Designing an antibody Fv against a bacterial four helix bundle protein

This site on a bacterial four helix bundle protein is crowded with acidic side chains, with lysines and nonpolar residues scattered among them. Charged groups are comfortable in water, so a binder that covers them must repay the cost of pushing that water away. Nothing here comes from an assay: the structures and every effect on binding are predicted by a model.

Target: MKPHKKLNSWIKSFEFVKEIYLVTRQFPAEEKFGITSQIRRASVSVPVNIAKGAARKGLKEFIHFLHISLGSLSELDTLILLSKELNFITDKNFEQLIEKLDVIGKLIYGLIKNLESRLANQ

Starting Fv: VH: QVQLVQSGAEVKKPGASVKVSCKASGYTFRKYLLHWVRQAPGQGLEWMGRILFDEGLTKYAPRLQDRVTMTRDTSTSTVYMELSSLRSEDTAVYYCARLFNLRDNREYWGQGTTVTVSS VL: DVVMTQSPLSLPVTLGQPASISCKSSQSVPDDFLNSNLNWFQQRPGQSPRRLIYEISNRDSGVPDRFSGSGSGTDFTLKISRVEAEDVGVYYCMQETPTGLTFGQGTRLEIK

Structure prediction before any mutation:
């Protein structure tokens, strides 16, 4: 098993991509290359960058890729709120997505802090 | 445990305003929505609107949007609903409700606040 | 605007017999599990409403298994397999859309 597949941050973000694709199926057709494309791309970036970082040799490189994933989570937070304000998703969808995003962010942040501690002890 | 506690009954004259409060306890509301639903005597439930607690963003039923304002106070975990230019048909029980909770998939309703509009 | 139409509006039932309440929506309810938004509420006399069913067919915590929900598209049904005295009250369907919530008119369930 590749090392990233054991990380809760990767597992949760991977499942989250599937939810984003399901929810965005109902977005207006004119958004196919607009917000639909943008939100899907940001969601994929999260687990992909966790995987890329986990494949690196050094802890500094891993932390770097985890910060890229955090940037994509911030993008997702904004796009999900915008989708709610444009009436593309229900309040129920909004609450479900935001709660899962928060869980993923906490997992990534915790991993960063663990890796930073390991660097300090080297 | 979660509780939604509303302010007490109000008697108002036509043309006045009423402000009903709803205080949450038992957890932090920061990422969740609170809905307001009213019920006139002998009538069904009517959705009035909702507020996103953390950002303060609101959405109102089109029928009421010119007269309803929802606000919140994050320091007290309290949401307010204000209805202006009161009419006799605004006589109702007003409920605040949390209709979705991801953690336990459970809804919560306040006890209701009776607002009576009479001359 | 979504319109939710319930039938019957008054439902007298003999204790122990089944009951069925229909709800029709003017707009199709998505059958996407993240976007399923059809719910059923019960309001006993003098009480706040209580959710029975969420997402078309899922019972809320503490709801007896004699309550069941079904349906798709625009047509939905709440069934009570055996009516008990505590089931007296008004039942509402509710649909959530991106623009807000809409309740049906209510169905008053009474014991004959």
């Amino acid at each position: 098993m590749k090392p990233h597949k054991k990380l809760n941050s990767w597992i949760k973000s991977f499942e989250f991509v599937k939810e984003i694709y399901l929810v965005t199926r109902q977005f207006p057709a004119e958004e196919k290359f607009g917000i639909t494309s943008q939100i899907r791309r940001a969601s994929v970036s999260v687990p992909v960058n966790i995987a890329k970082g986990a494949a690196r040799k050094g802890l500094k490189e891993f932390i770097h890729f985890l910060h890229i994933s955090l940037g994509s989570l911030s993008e997702l937070d904004t796009l999900i709120l915008l989708s709610k304000e444009l009436n593309f998703i229900t309040d129920k969808n909004f609450e479900q997505l935001i709660e899962k995003l928060d869980v993923i962010g906490k997992l990534i942040y915790g991993l960063i802090k663990n890796l930073e501690s390991r660097l300090a002890n080297q | 445990q979660v509780q939604l506690v509303q302010s007490g009954a109000e008697v108002k004259k036509p043309g006045a305003s009423v402000k009903v409060s709803c205080k949450a306890s038992g957890y932090t509301f920061r990422k969740y929505l609170l809905h307001w639903v009213r019920q006139a005597p002998g009538q069904g439930l009517e959705w009035m609107g909702r507020i996103l607690f953390d950002e303060g963003l609101t959405k109102y039923a089109p029928r009421l949007q010119d007269r309803v304002t929802m606000t919140r106070d994050t320091s007290t975990s309290t949401v307010y609903m204000e209805l202006s230019s009161l009419r006799s048909e605004d006589t109702a029980v007003y409920y605040c409700a949390r209709l979705f909770n991801l953690r336990d998939n459970r809804e919560y309703w306040g006890q209701g606040t009776t607002v009576t509009v009479s001359s | 605007d979504v319109v939710m139409t319930q039938s019957p509006l008054s439902l007298p039932v003999t204790l122990g017999q089944p009951a069925s309440i229909s709800c029709k929506s003017s707009q199709s309810v998505p059958d996407d599990f993240l976007n399923s938004n059809l719910n059923w509420f019960q309001q006993r006399p003098g009480q706040s409403p209580r959710r029975l069913i969420y997402e078309i067919s899922n019972r809320d915590s503490g709801v007896p298994d004699r309550f069941s929900g079904s349906g798709s598209g625009t047509d939905f049904t709440l069934k009570i397999s055996r009516v008990e005295a505590e089931d007296v009250g008004v039942y509402y369907c509710m649909q959530e859309t991106p623009t807000g919530l809409t309740f049906g008119q209510g169905t008053r369930l009474e014991i004959k």

HC and LC mark the binder's heavy and light chains, each numbered sequentially, and residues without a chain label belong to the target. Each candidate is compared with the parent, the best design so far.

The first candidate is HC L102D in CDR-H3, where the leucine rests against Q96. It yields a binder predicted to grip about as firmly as the parent. The aspartate touches E99 but brings like charges together, and LC S36 loses a backbone hydrogen bond to K92. These changes appear to matter little overall, and the leucine stays.

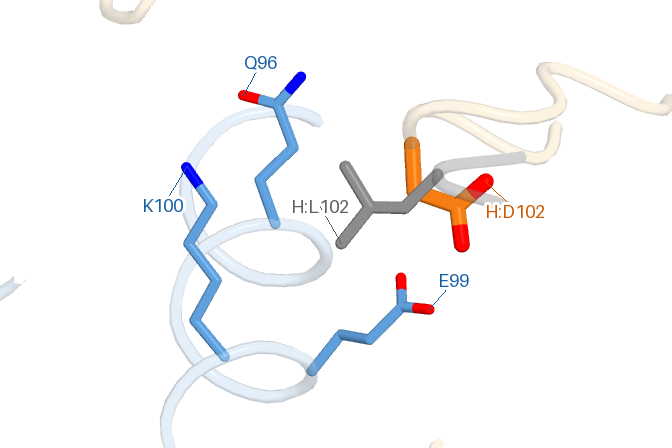
HC L102D beside Q96, E99 and K100, with the old side chain gray, the new one orange and target residues blue. Throughout, dashed lines are the polar contacts of just the one model drawn; the text follows the consensus of the predictions, so the two can differ.

HC L57N replaces a CDR-H2 leucine that lies against L81 and E85. The substitution is predicted to weaken binding. The complex cannot be placed reliably, so its contacts are unknown, but a polar amide is plausibly a poor partner for L81.

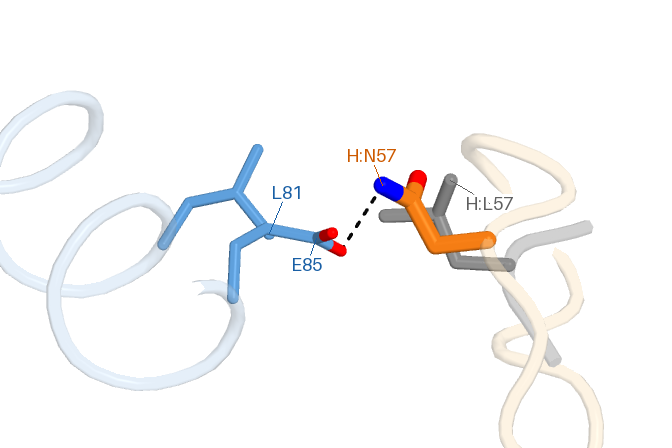
HC L57N with L81 and E85.

HC L57D/F100Y changes the same leucine along with a CDR-H3 phenylalanine that leans on K92. This variant is predicted to bind worse, and again its pose is uncertain. Losing nonpolar contact with L81 would fit both polar replacements of HC L57, although the tyrosine could also contribute.

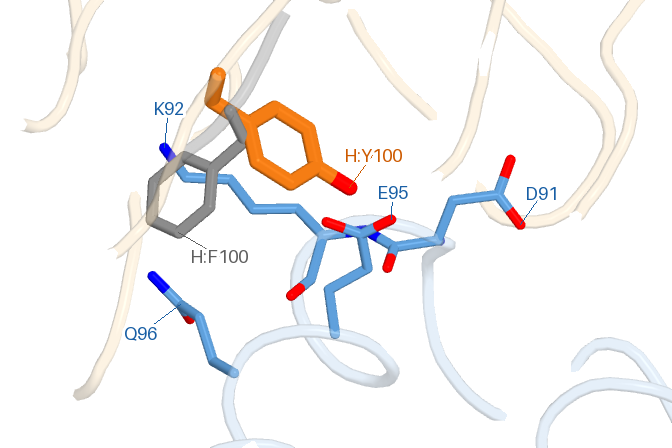
HC F100Y with D91, K92, E95 and Q96.

Next comes HC K31R in CDR-H1, where the lysine touches I98. The predicted outcome is a gain of affinity. Arginine keeps that contact and adds a salt bridge to D77, while HC F100 meets D91 and LC T99 meets N87. Since the charge is unchanged, the benefit probably comes from arginine's reach and broad hydrogen-bonding head. This candidate becomes the parent.

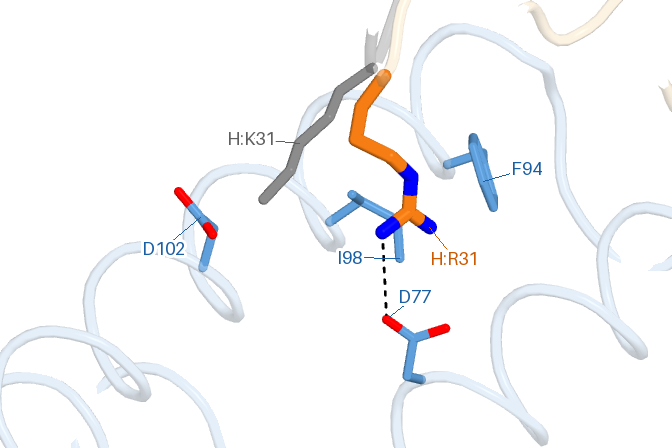
HC K31R with D77, F94, I98 and D102.

HC E55L/LC L101H alters a CDR-H2 glutamate near the similarly charged D77 and a CDR-L3 leucine with no lasting target contact. Incorporating the pair is expected to boost affinity. HC L55 settles against L81 and LC H101 hydrogen-bonds to D91, although HC R50 loses a salt bridge to E85 and HC F100 leaves D91. Relieved repulsion and the new contacts could each help, and their shares cannot be separated. Both substitutions carry forward.

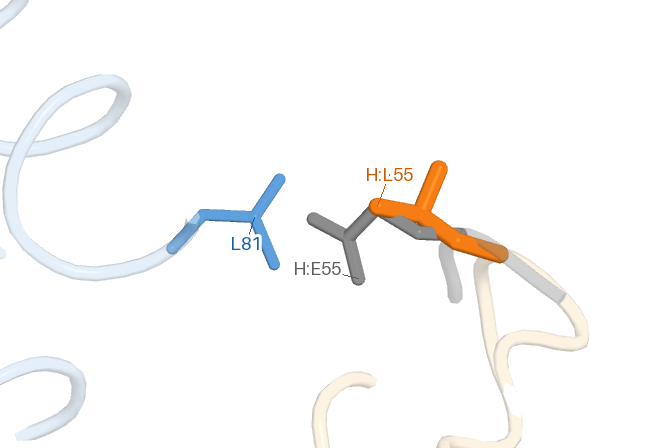
HC E55L with L81.

LC F33I/E96D changes a CDR-L1 phenylalanine without a stable partner and a CDR-L3 glutamate that touches T90 and D91 and hydrogen-bonds to the backbone of D91 and K92. The resulting binder is modelled to hold about as firmly as the parent, which is retained. The isoleucine is likewise unengaged. The shorter aspartate keeps the T90 contact and K92 bond but loses the D91 bond, perhaps offset by LC H101 now nestling against D91.

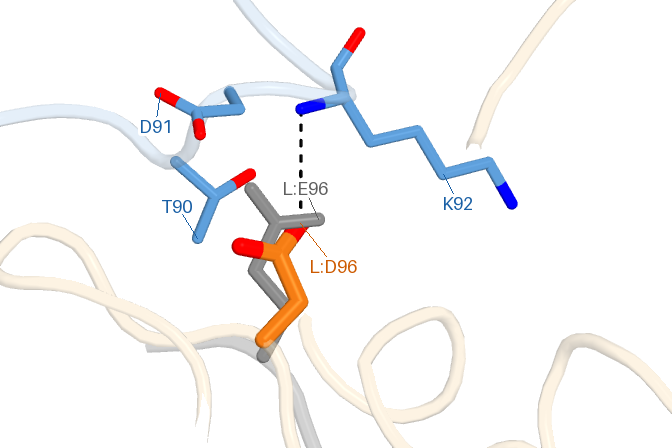
LC E96D with T90, D91 and K92.

HC L102Y/R103W replaces neighbours in CDR-H3: the leucine now touches Q96 and E99, and the arginine only grazes E99. The calculation predicts stronger binding. Tyrosine extends the leucine's contacts to K100, while tryptophan hydrogen-bonds to E99 and lies against it and V103. Broad rings with polar groups plausibly suit this partly charged stretch of helix. The pair joins the parent.

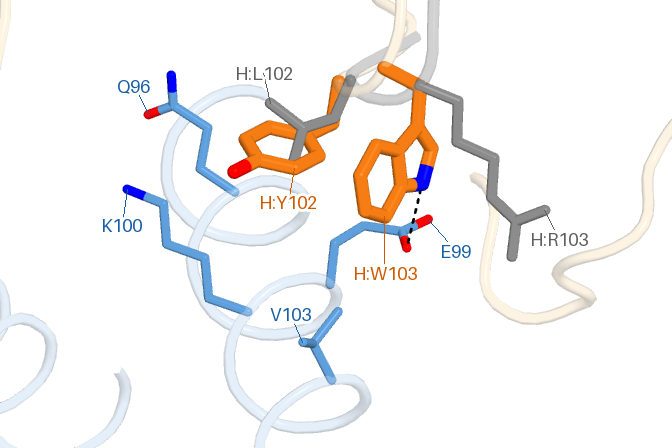
HC L102Y/R103W with Q96, E99, K100 and V103.

HC W103R/E107S removes that tryptophan from E99 and V103 and changes a CDR-H3 glutamate lacking a consistent contact. The variant is predicted to bind about equally. Arginine still touches E99, but the hydrogen bond and V103 contact disappear. This hints that HC Y102 supplies much of the preceding gain, though the serine could be masking a loss. The parent keeps its tryptophan.

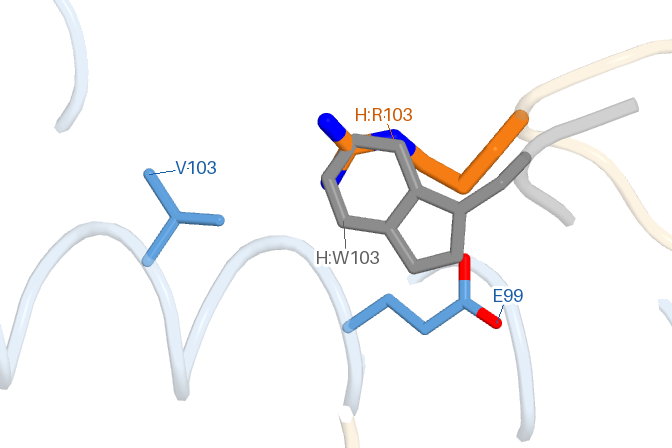
HC W103R with E99 and V103.

HC R50Y/LC H101N involves a CDR-H2 arginine that sits near K84 and, in this parent, bridges E85 and D91, plus the histidine bonded to D91. The predicted outcome is a large loss of affinity. Asparagine preserves the hydrogen bond, whereas tyrosine merely rests on K84. The missing salt bridges are the likeliest cause, although neither substitution is tested alone.

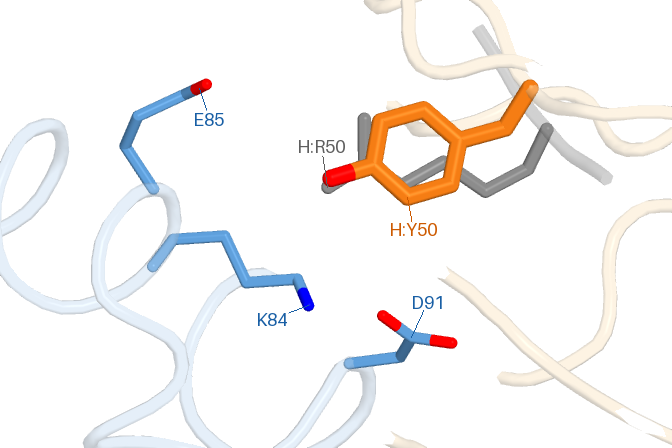
HC R50Y with K84, E85 and D91.

HC R31W/LC E96Q replaces the arginine that touches I98 and now pairs with both D77 and D102, together with the glutamate bonded to the backbone of D91 and K92. Incorporating them is expected to reduce affinity sharply. No dependable pose emerges, so contacts cannot settle the reason. Tryptophan cannot form salt bridges, which may explain part of it.

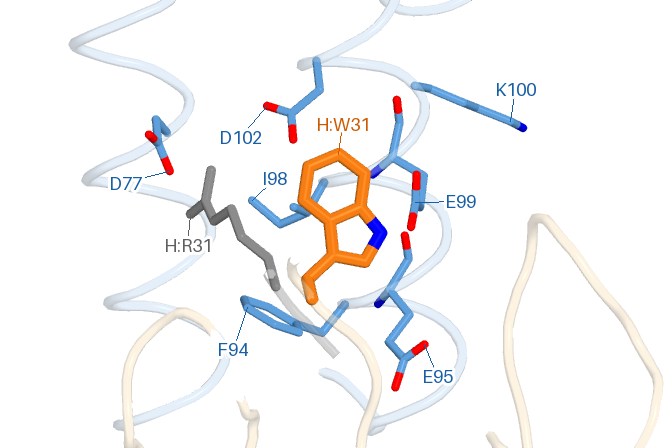
HC R31W laid onto the parent's pose, with target residues including D77, I98 and D102.

HC L33Y/L55V changes the CDR-H1 leucine lying across D91, F94 and E95 and the CDR-H2 leucine beside L81. It gives a binder predicted to grip less firmly. Tyrosine keeps the same partners, including a backbone hydrogen bond to E95, but valine has no steady hold on L81, and HC F29 loses touch with D102. Valine may be too short, or the bulkier ring may disturb its loop.

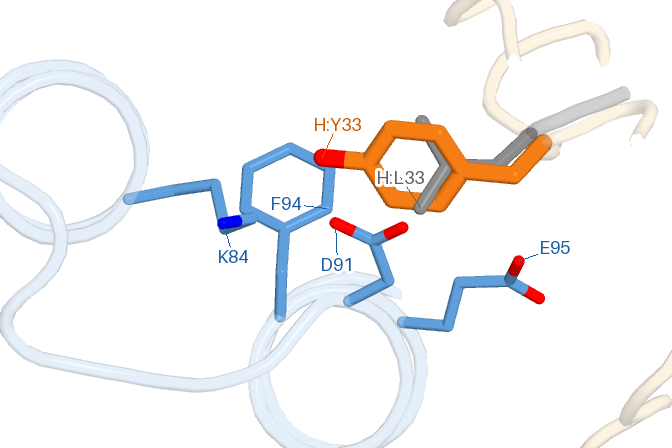
HC L33Y with K84, D91, F94 and E95.

HC R31H/L33K alters the arginine paired with D77 and D102 and the leucine over D91, F94 and E95. This variant is modelled to bind far worse. It adopts a different pose, with histidine against D77 and F94 and lysine forming a salt bridge to D102. That bridge apparently cannot replace the original combination of charge pairing and nonpolar contact.

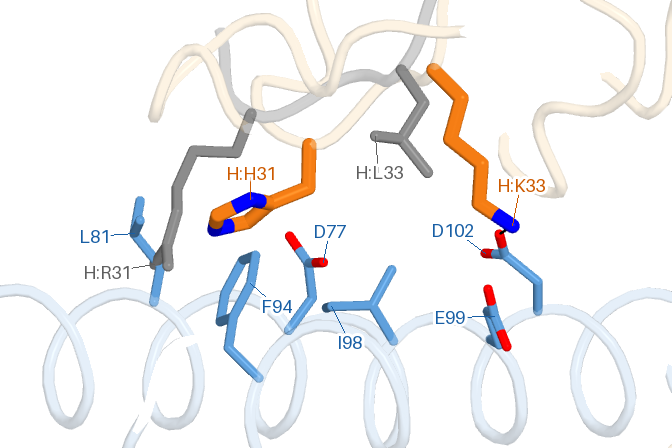
HC R31H/L33K with the parent laid onto the new pose, among target residues including D77, F94 and D102.

HC F100S/LC P98L replaces the phenylalanine now spanning K92, E95 and Q96 and a CDR-L3 proline that fits against the N87 to T90 loop and makes a backbone hydrogen bond to K84. The prediction is a large loss of affinity. Serine only brushes K92 and E95, while leucine gives up the K84 bond and F88 contact. A poorer fit at either position could be responsible.

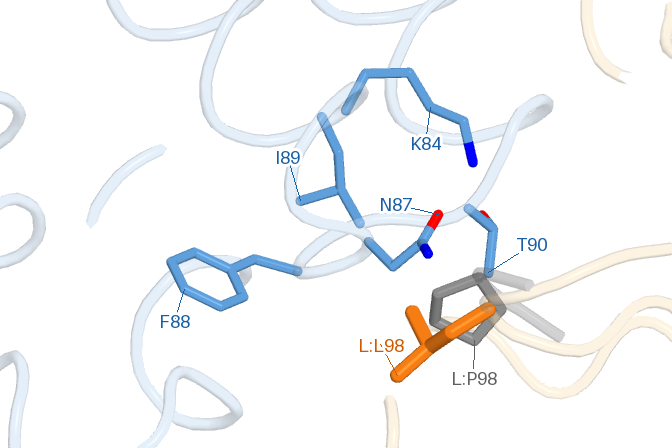
LC P98L with K84, N87, F88, I89 and T90.

HC F100Q changes only the ring over K92, E95 and Q96. It is computed to weaken binding. Glutamine retains just K92, and HC F29 slips from D102. A flexible polar chain probably covers this surface less well than a flat ring.

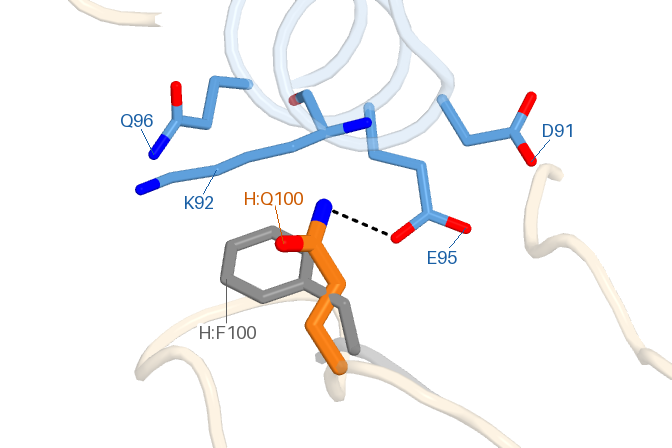
HC F100Q with D91, K92, E95 and Q96.

The best design is therefore HC K31R/E55L/L102Y/R103W with LC L101H. It is predicted to bind far better than the start, and its interface is modelled with confidence.

Final Fv: VH: QVQLVQSGAEVKKPGASVKVSCKASGYTFRRYLLHWVRQAPGQGLEWMGRILFDLGLTKYAPRLQDRVTMTRDTSTSTVYMELSSLRSEDTAVYYCARLFNYWDNREYWGQGTTVTVSS VL: DVVMTQSPLSLPVTLGQPASISCKSSQSVPDDFLNSNLNWFQQRPGQSPRRLIYEISNRDSGVPDRFSGSGSGTDFTLKISRVEAEDVGVYYCMQETPTGHTFGQGTRLEIK

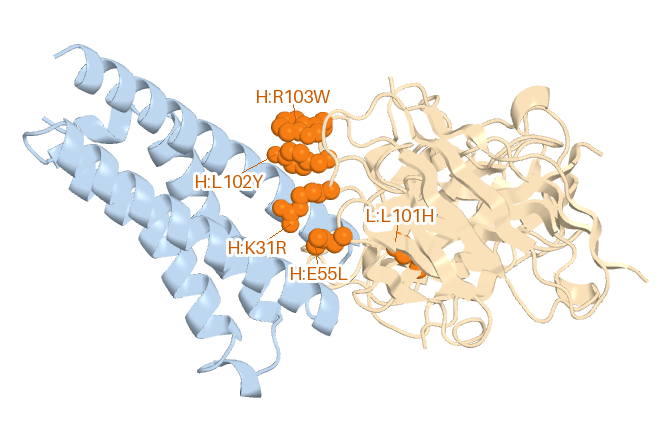
The final complex, with the target pale blue, the binder pale orange and side chains that differ from the start as orange spheres.

For this target, the predictions favor arginines that reach between acids: HC R31 for D77 and D102, and HC R50 for E85 and D91, with LC H101 offering D91 a hydrogen bond. They favor leucines at HC 55 and 57 beside L81 and at HC 33 over F94, phenylalanine at HC 100, and proline at LC 98 against the target's loop. Aromatic rings suit HC 102 and 103, though both positions appear tolerant, as does LC 96 toward a shorter acid. Several of these preferences rest on paired substitutions and remain tentative. The changes to avoid are those that remove the bridging arginines, put polar side chains against L81, or trade the HC F100 ring for a smaller polar group.